A tryptophan set in a helix is the most distinctive residue of this site on a TilS substrate-binding domain-containing protein from Intrasporangiaceae. The binder is a nanobody, and both chains are numbered sequentially, without an antibody numbering scheme. All structures and outcomes here come from computer prediction, and none from experiment.

Target sequence: APAVRGRVWRRLLVAGGAPAGQLSARHTDACDRLVTDWHGQGPVHVPGPCLVRRREGRVHIEPHPRVE

Starting nanobody: QVQLQESGGGLVQAGGSLRLSCAASGNIAFIITAGWYRQAPGKERELVASITYGGSTNYADSVKGRFTISRDNAKNTVYLQMNSLKPEDTAVYYCAALILEIGVGRYFTLKISDYWGQGTQVTVSS

Predicted structure:
Amino acid sequence: APAVRGRVWRRLLVAGGAPAGQLSARHTDACDRLVTDWHGQGPVHVPGPCLVRRREGRVHIEPHPRVE
Amino acid sequence: QVQLQESGGGLVQAGGSLRLSCAASGNIAFIITAGWYRQAPGKERELVASITYGGSTNYADSVKGRFTISRDNAKNTVYLQMNSLKPEDTAVYYCAALILEIGVGRYFTLKISDYWGQGTQVTVSS
């Protein structure tokens, strides 16, 4: 259940550019809440850096613009 | 595209048991929530059982204690174990699920969509 979904989120985030060694349950739980506990919250910030956000029934995993 | 495929329906004598399965196929991240609905001739479709992403279940009063919904997240499959069947359980049973699906050709975009199966007939003879 939560462990299975967490592993799915980890795989998706790594595919989107997140370094596997810097991901924790905090990151995957926050992404999961975009789907399981939606209330209009802003993007989830994940190492990579990446942003994960929900808009109009879609969840986007986006590379975050680099900070100079 | 995601599809839901139901199986396990059929003819059974009152007091008997059946187990329905609903397998989701396609480009699926995971099933968020799922449920079984039924519709008897001349009646409205009604919710029979539901199960959340966390495994919490809910049942129609008419089936509590007799039916059990469960899910196997690794197989993207939802089950309905139906025990102590009664003639009034006769209906077409439909699986429905809210699914987080992976978009066509994209790893970075996921879509939240509802899907329904085609239905499977359950007939309980007296």
């Amino acid at each position: 259940a939560p462990a299975v979904r967490g592993r799915v989120w980890r795989r998706l985030l790594v595919a989107g550019g997140a370094p596997a060694g810097q991901l924790s349950a905090r990151h995957t739980d926050a992404c999961d809440r975009l789907v399981t506990d939606w209330h209009g919250q802003g993007p989830v910030h994940v190492p990579g850096p990446c942003l994960v956000r929900r808009r109009e029934g879609r969840v986007h995993i986006e590379p975050h613009p680099r900070v100079e | 595209q995601v599809q839901l495929q139901e199986s396990g329906g059929g003819l059974v004598q009152a007091g008997g048991s059946l187990r329905l399965s609903c397998a989701a196929s396609g480009n699926i991240a995971f099933i968020i929530t799922a449920g079984w609905y039924r519709q008897a001739p001349g009646k409205e479709r009604e919710l029979v059982a539901s199960i959340t992403y966390g495994g919490s279940t809910n049942y129609a009063d008419s089936v509590k204690g007799r039916f059990t919904i469960s899910r196997d997240n690794a197989k993207n499959t939802v089950y309905l174990q139906m025990n102590s069947l009664k003639p009034e359980d006769t209906a077409v049973y439909y699986c429905a699920a809210l699914i987080l699906e992976i978009g066509v050709g994209r790893y970075f975009t996921l879509k939240i969509s509802d899907y329904w199966g085609q239905g499977t007939q359950v007939t309980v003879s007296s």

The nanobody's F30, I32, L100 and I102 lie against a helical patch that includes the target's V8, W9, L12 and V35. Further along CDR3, residues 108 to 112 run beside a target strand, forming backbone hydrogen bonds. Each round changes the parent sequence, meaning the best design so far.

What do I102W and L110S, both in CDR3, do together? Predicted binding is sharply reduced, with no reliable pose. I102 rested on the target's L12, and L110 on its W9, L12 and V59. Tryptophan may crowd this patch, or the small, polar serine may leave it uncovered.

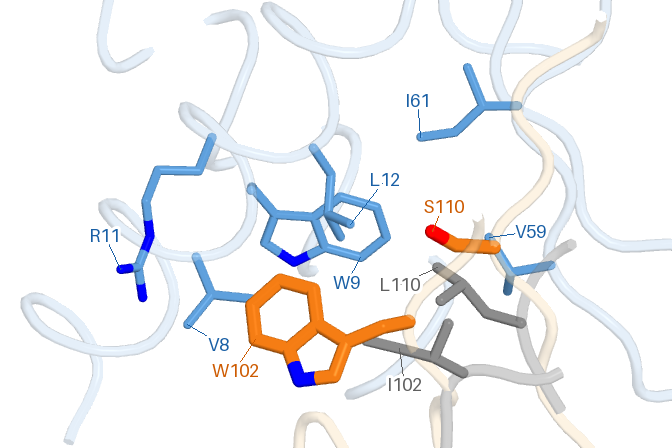
L110S and I102W near the target's W9, L12 and V59, with old side chains gray, new ones orange and target residues blue. Only one of the repeated predictions is pictured each time, with dashes for its possible hydrogen bonds; the text goes by what most predictions agree on, which may be fewer bonds.

How does F30L in CDR1 fare with F108L in CDR3? The pair underperforms badly in silico, and its placement is uncertain. F30 covered the target's R5, V8, W9 and V35, while F108 met its A15, G16 and I61. Leucine stays hydrophobic but lacks the broad ring, and either change could be responsible.

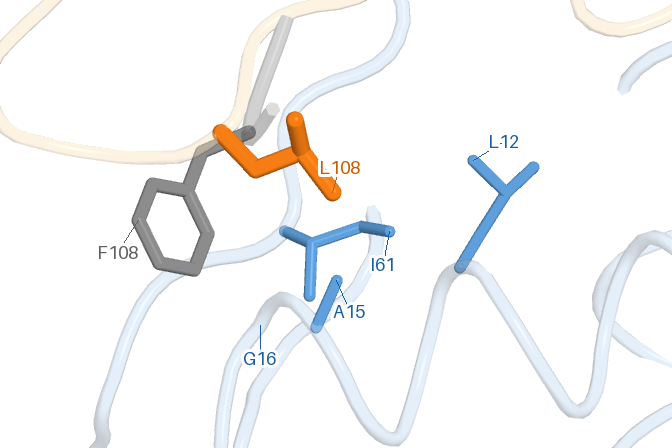
F108L beside the target's L12, A15, G16 and I61.

What follows from L100Q and T109V in CDR3? They are expected to hurt greatly, and no dependable complex emerges. Glutamine puts an amide where L100 touched the target's W9 and V35, while valine removes the hydroxyl of T109, next to the target's R58 and H60. Each may mismatch the polarity of its surroundings.

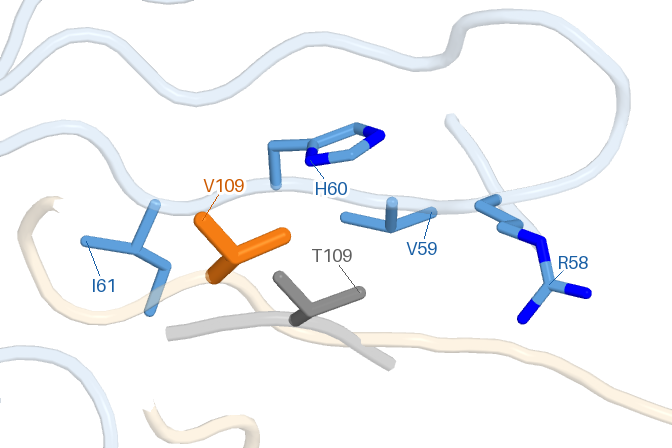
T109V beside the target's R58, V59, H60 and I61.

And F30R with L110V? Predicted binding falls steeply, leaving the pose unresolved. Arginine brings charge to a largely nonpolar patch near the target's R5, and the shorter valine may not span the target's W9, L12 and V59.

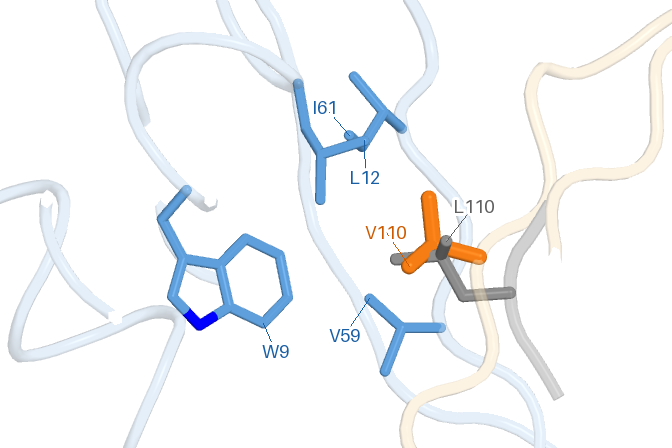
L110V among the target's W9, L12, V59 and I61.

What if F30R is paired with Y53W in CDR2? This is expected to reduce affinity severely, and the nanobody finds no convincing position. Y53 lay against the target's R5 and T36, donating or accepting a hydrogen bond at the T36 backbone. Tryptophan lacks its hydroxyl, though the arginine shared with the previous round may be enough to explain the loss.

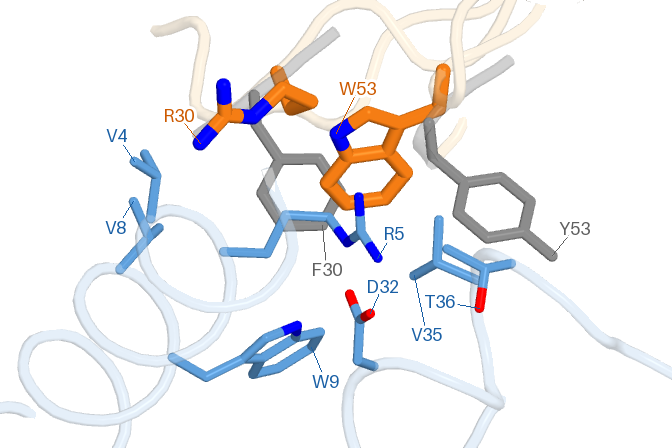
Y53W and F30R near the target's R5, W9, V35 and T36.

How do F30W and Y53V compare with the parent sequence? They underperform by a wide margin in silico, without a trustworthy pose. Tryptophan may be too large for the space beside the target's V8, W9 and V35, but valine also alters the contact with its R5 and T36.

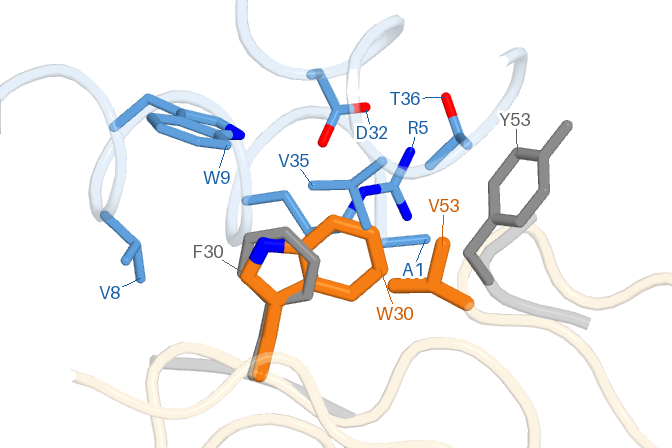
F30W and Y53V, overlaid on the parent's pose, near the target's R5, W9, V35 and T36.

What does Y53A do alone? Predicted binding is improved, and this becomes the parent sequence. Alanine gives up the packing against the target's R5 and the hydrogen bond to its T36, yet keeps the backbone bond to R5 and still touches T36. The nanobody's Y107 now reaches the target's A15, and its I112 reaches V35. Removing the ring may let the loops settle better, which also casts suspicion on the F30 changes in the two preceding rounds.

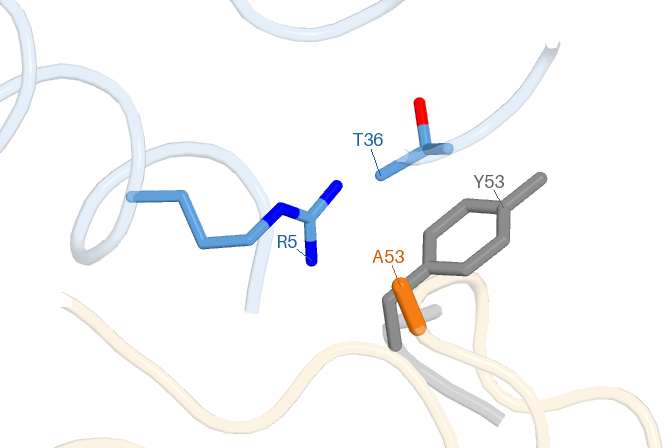
Y53A beside the target's R5 and T36.

What is the effect of I102H in CDR3? It is expected to hurt. Isoleucine sat firmly on the target's L12, whereas histidine only grazes it, and the nanobody's L110 loses contact with the target's V59. A flat, polar ring seems a poorer partner for leucine.

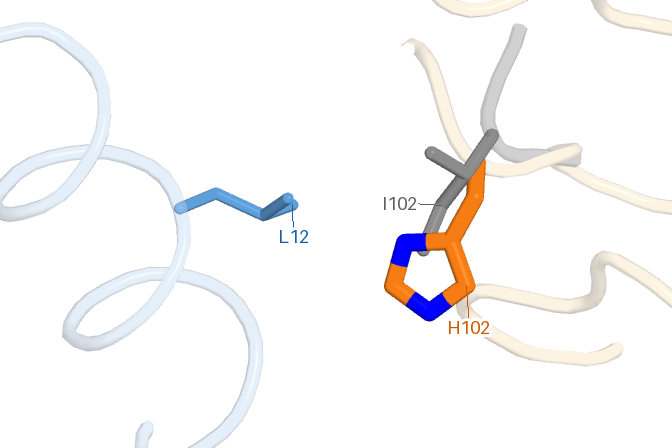
I102H beside the target's L12.

How does A29G in CDR1 combine with L110M? Predicted binding is greatly reduced, and no pose is credible. A29 only brushed the target's V8 and L12, but glycine could loosen the loop carrying F30. Methionine is hydrophobic, yet may fit the target's W9, L12 and V59 less snugly than branched leucine.

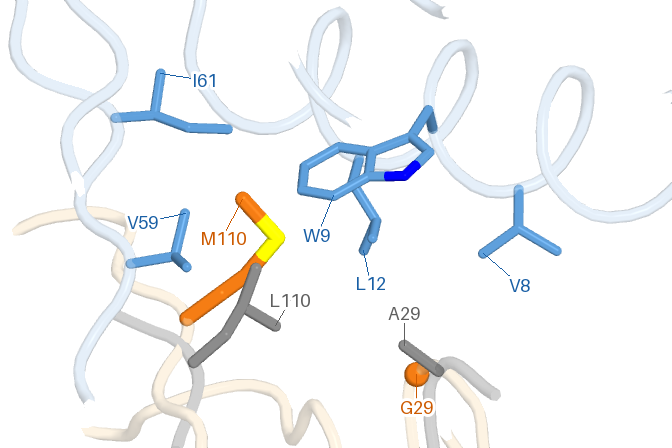
L110M and A29G near the target's V8, W9, L12 and V59.

What about G103I with F108L, both in CDR3? The pair outperforms the parent sequence in silico and is carried forward. L108 trades the target's A15 and G16 for packing on its L12 and I61, keeping the backbone bond to I61. I103 lightly touches the target's R58, and the nanobody's Y107 shifts from the target's A15 to P63. The new aliphatic packing is a plausible cause, though neither change is isolated. Leucine is evidently tolerated at 108 here, suggesting that F30L was the trouble earlier.

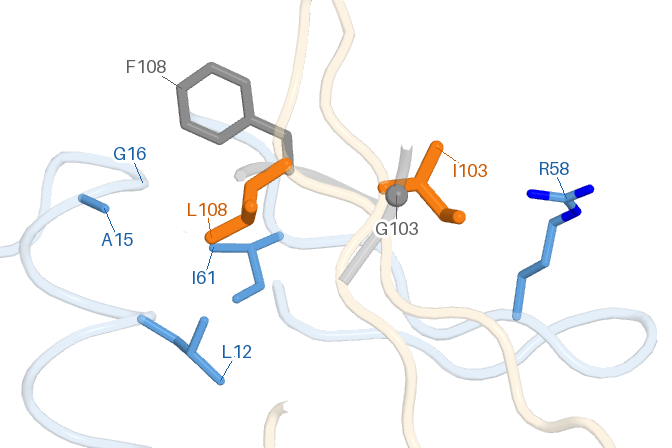
F108L and G103I near the target's L12, A15, R58 and I61.

Where do G55D in CDR2 and R106S in CDR3 lead? They are expected to enhance affinity, and both are kept. D55 skims the target's A1 and P2, position 106 makes no lasting contact before or after, and the nanobody's R71 comes near the like-charged R5 of the target. These contacts do not explain the gain. Lowering the nanobody's positive charge might suit this arginine-rich target.

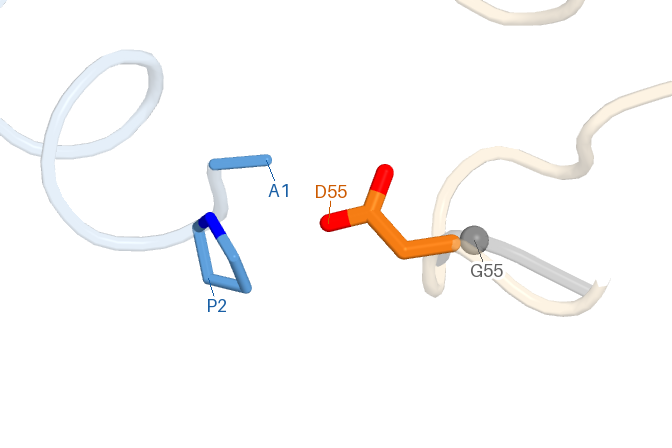
G55D beside the target's A1 and P2.

What happens with L110K alone? Predicted binding is drastically reduced, with no settled pose. Lysine puts a charge where leucine nestled against the target's L12 and V59, and burying it there is probably costly.

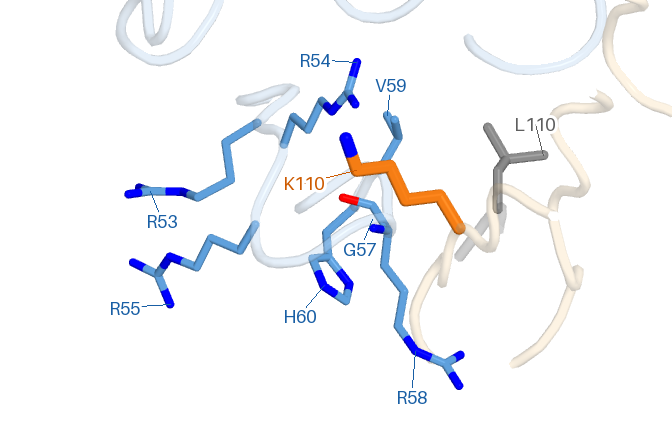
L110K, overlaid on the parent's pose, near the target's R54, R58, V59 and H60.

How do L110Y and I112T perform together? They are expected to hurt a great deal, although a pose is obtained. Y110 keeps the target's L12 and V59, including the backbone bond, and exchanges W9 for I61. T112 still touches the target's V35 but loses R54 and the backbone bond to G57. The bulky ring or the smaller threonine may be unseating this end of the strand pairing.

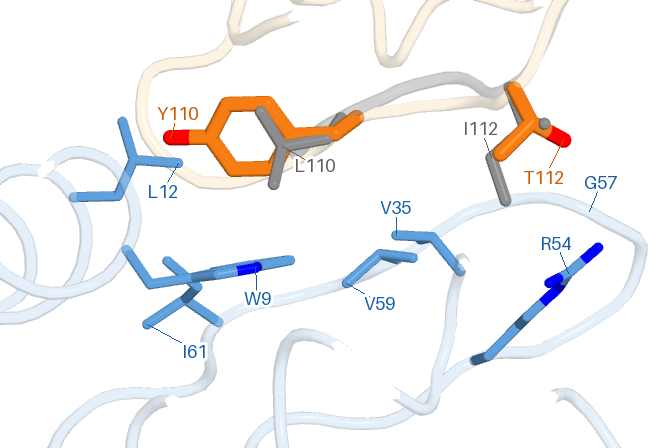
L110Y and I112T near the target's W9, L12, V35, R54, G57 and V59.

What comes of L98K and K111R in CDR3? Predicted binding is improved, giving a new parent sequence. Position 98 has no stable target contact with either residue, and R111, like the lysine before it, sits near the target's positively charged R58. The contacts offer no explanation, and the added charge argues against a simple rule that less positive is better.

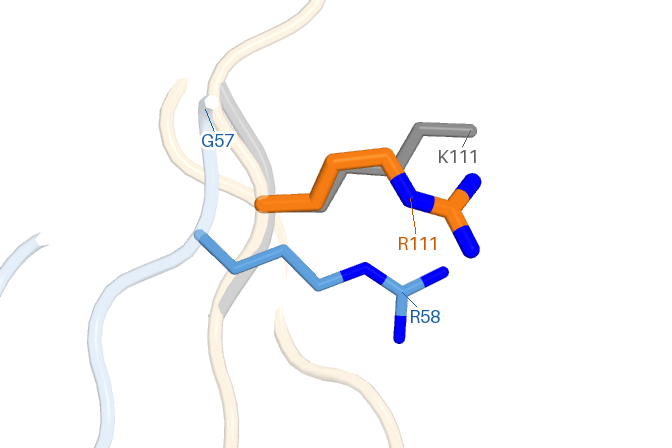
K111R beside the target's G57 and R58.

What does L108I change? Predicted binding is essentially unchanged, so leucine stays. Isoleucine keeps the packing and backbone bond with the target's I61 and swaps L12 for A15, while the nanobody's L110 moves from the target's I61 to W9. The exchanges appear to balance.

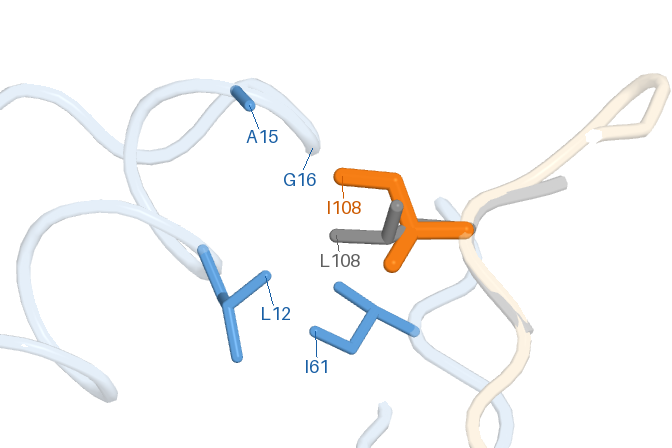
L108I among the target's L12, A15, G16 and I61.

How does I112N fare? It underperforms in silico and is dropped. Asparagine preserves the backbone bond to the target's G57 but no longer packs against its V35 and R54, and the nanobody's L110 again shifts from I61 to W9. The backbone bond apparently needs support from a nonpolar side chain.

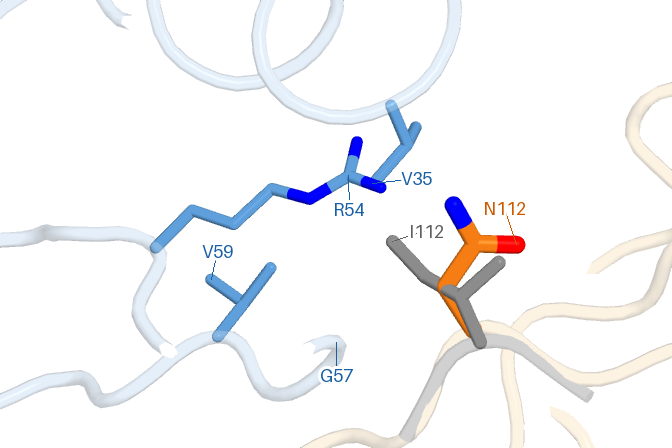
I112N near the target's V35, R54, G57 and V59.

The best design carries Y53A, G55D, L98K, G103I, R106S, F108L and K111R. It far outperforms the starting nanobody in silico, with a confidently predicted interface.

Best sequence: QVQLQESGGGLVQAGGSLRLSCAASGNIAFIITAGWYRQAPGKERELVASITAGDSTNYADSVKGRFTISRDNAKNTVYLQMNSLKPEDTAVYYCAAKILEIIVGSYLTLRISDYWGQGTQVTVSS

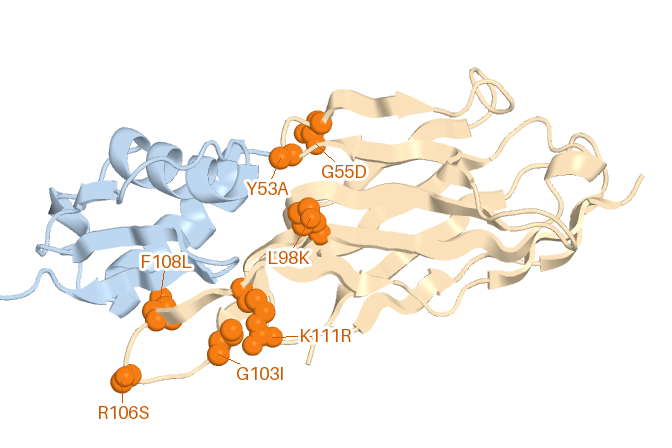
The whole final complex, with the target pale blue, the nanobody pale orange and side chains that differ from the start as orange spheres.

The predictions favor a binder that covers the target's helical patch with nonpolar side chains and pairs with its strand. On the helices, that means phenylalanine at 30 and leucine at 100 against the target's W9 and V35, although both were only changed alongside other positions, and isoleucine at 102 against its L12. Along the strand, nanobody positions 108, 110 and 112 form backbone bonds to the target's I61, V59 and G57. Leucine or isoleucine serves at 108, leucine at 110 and isoleucine at 112, while T109 hydrogen-bonds to the target's H60. Alanine is preferred to tyrosine at 53. The predictions disfavor histidine at 102, lysine at 110 and asparagine at 112, and every variant that replaced F30 or L110 fared far worse, even when the replacement was hydrophobic.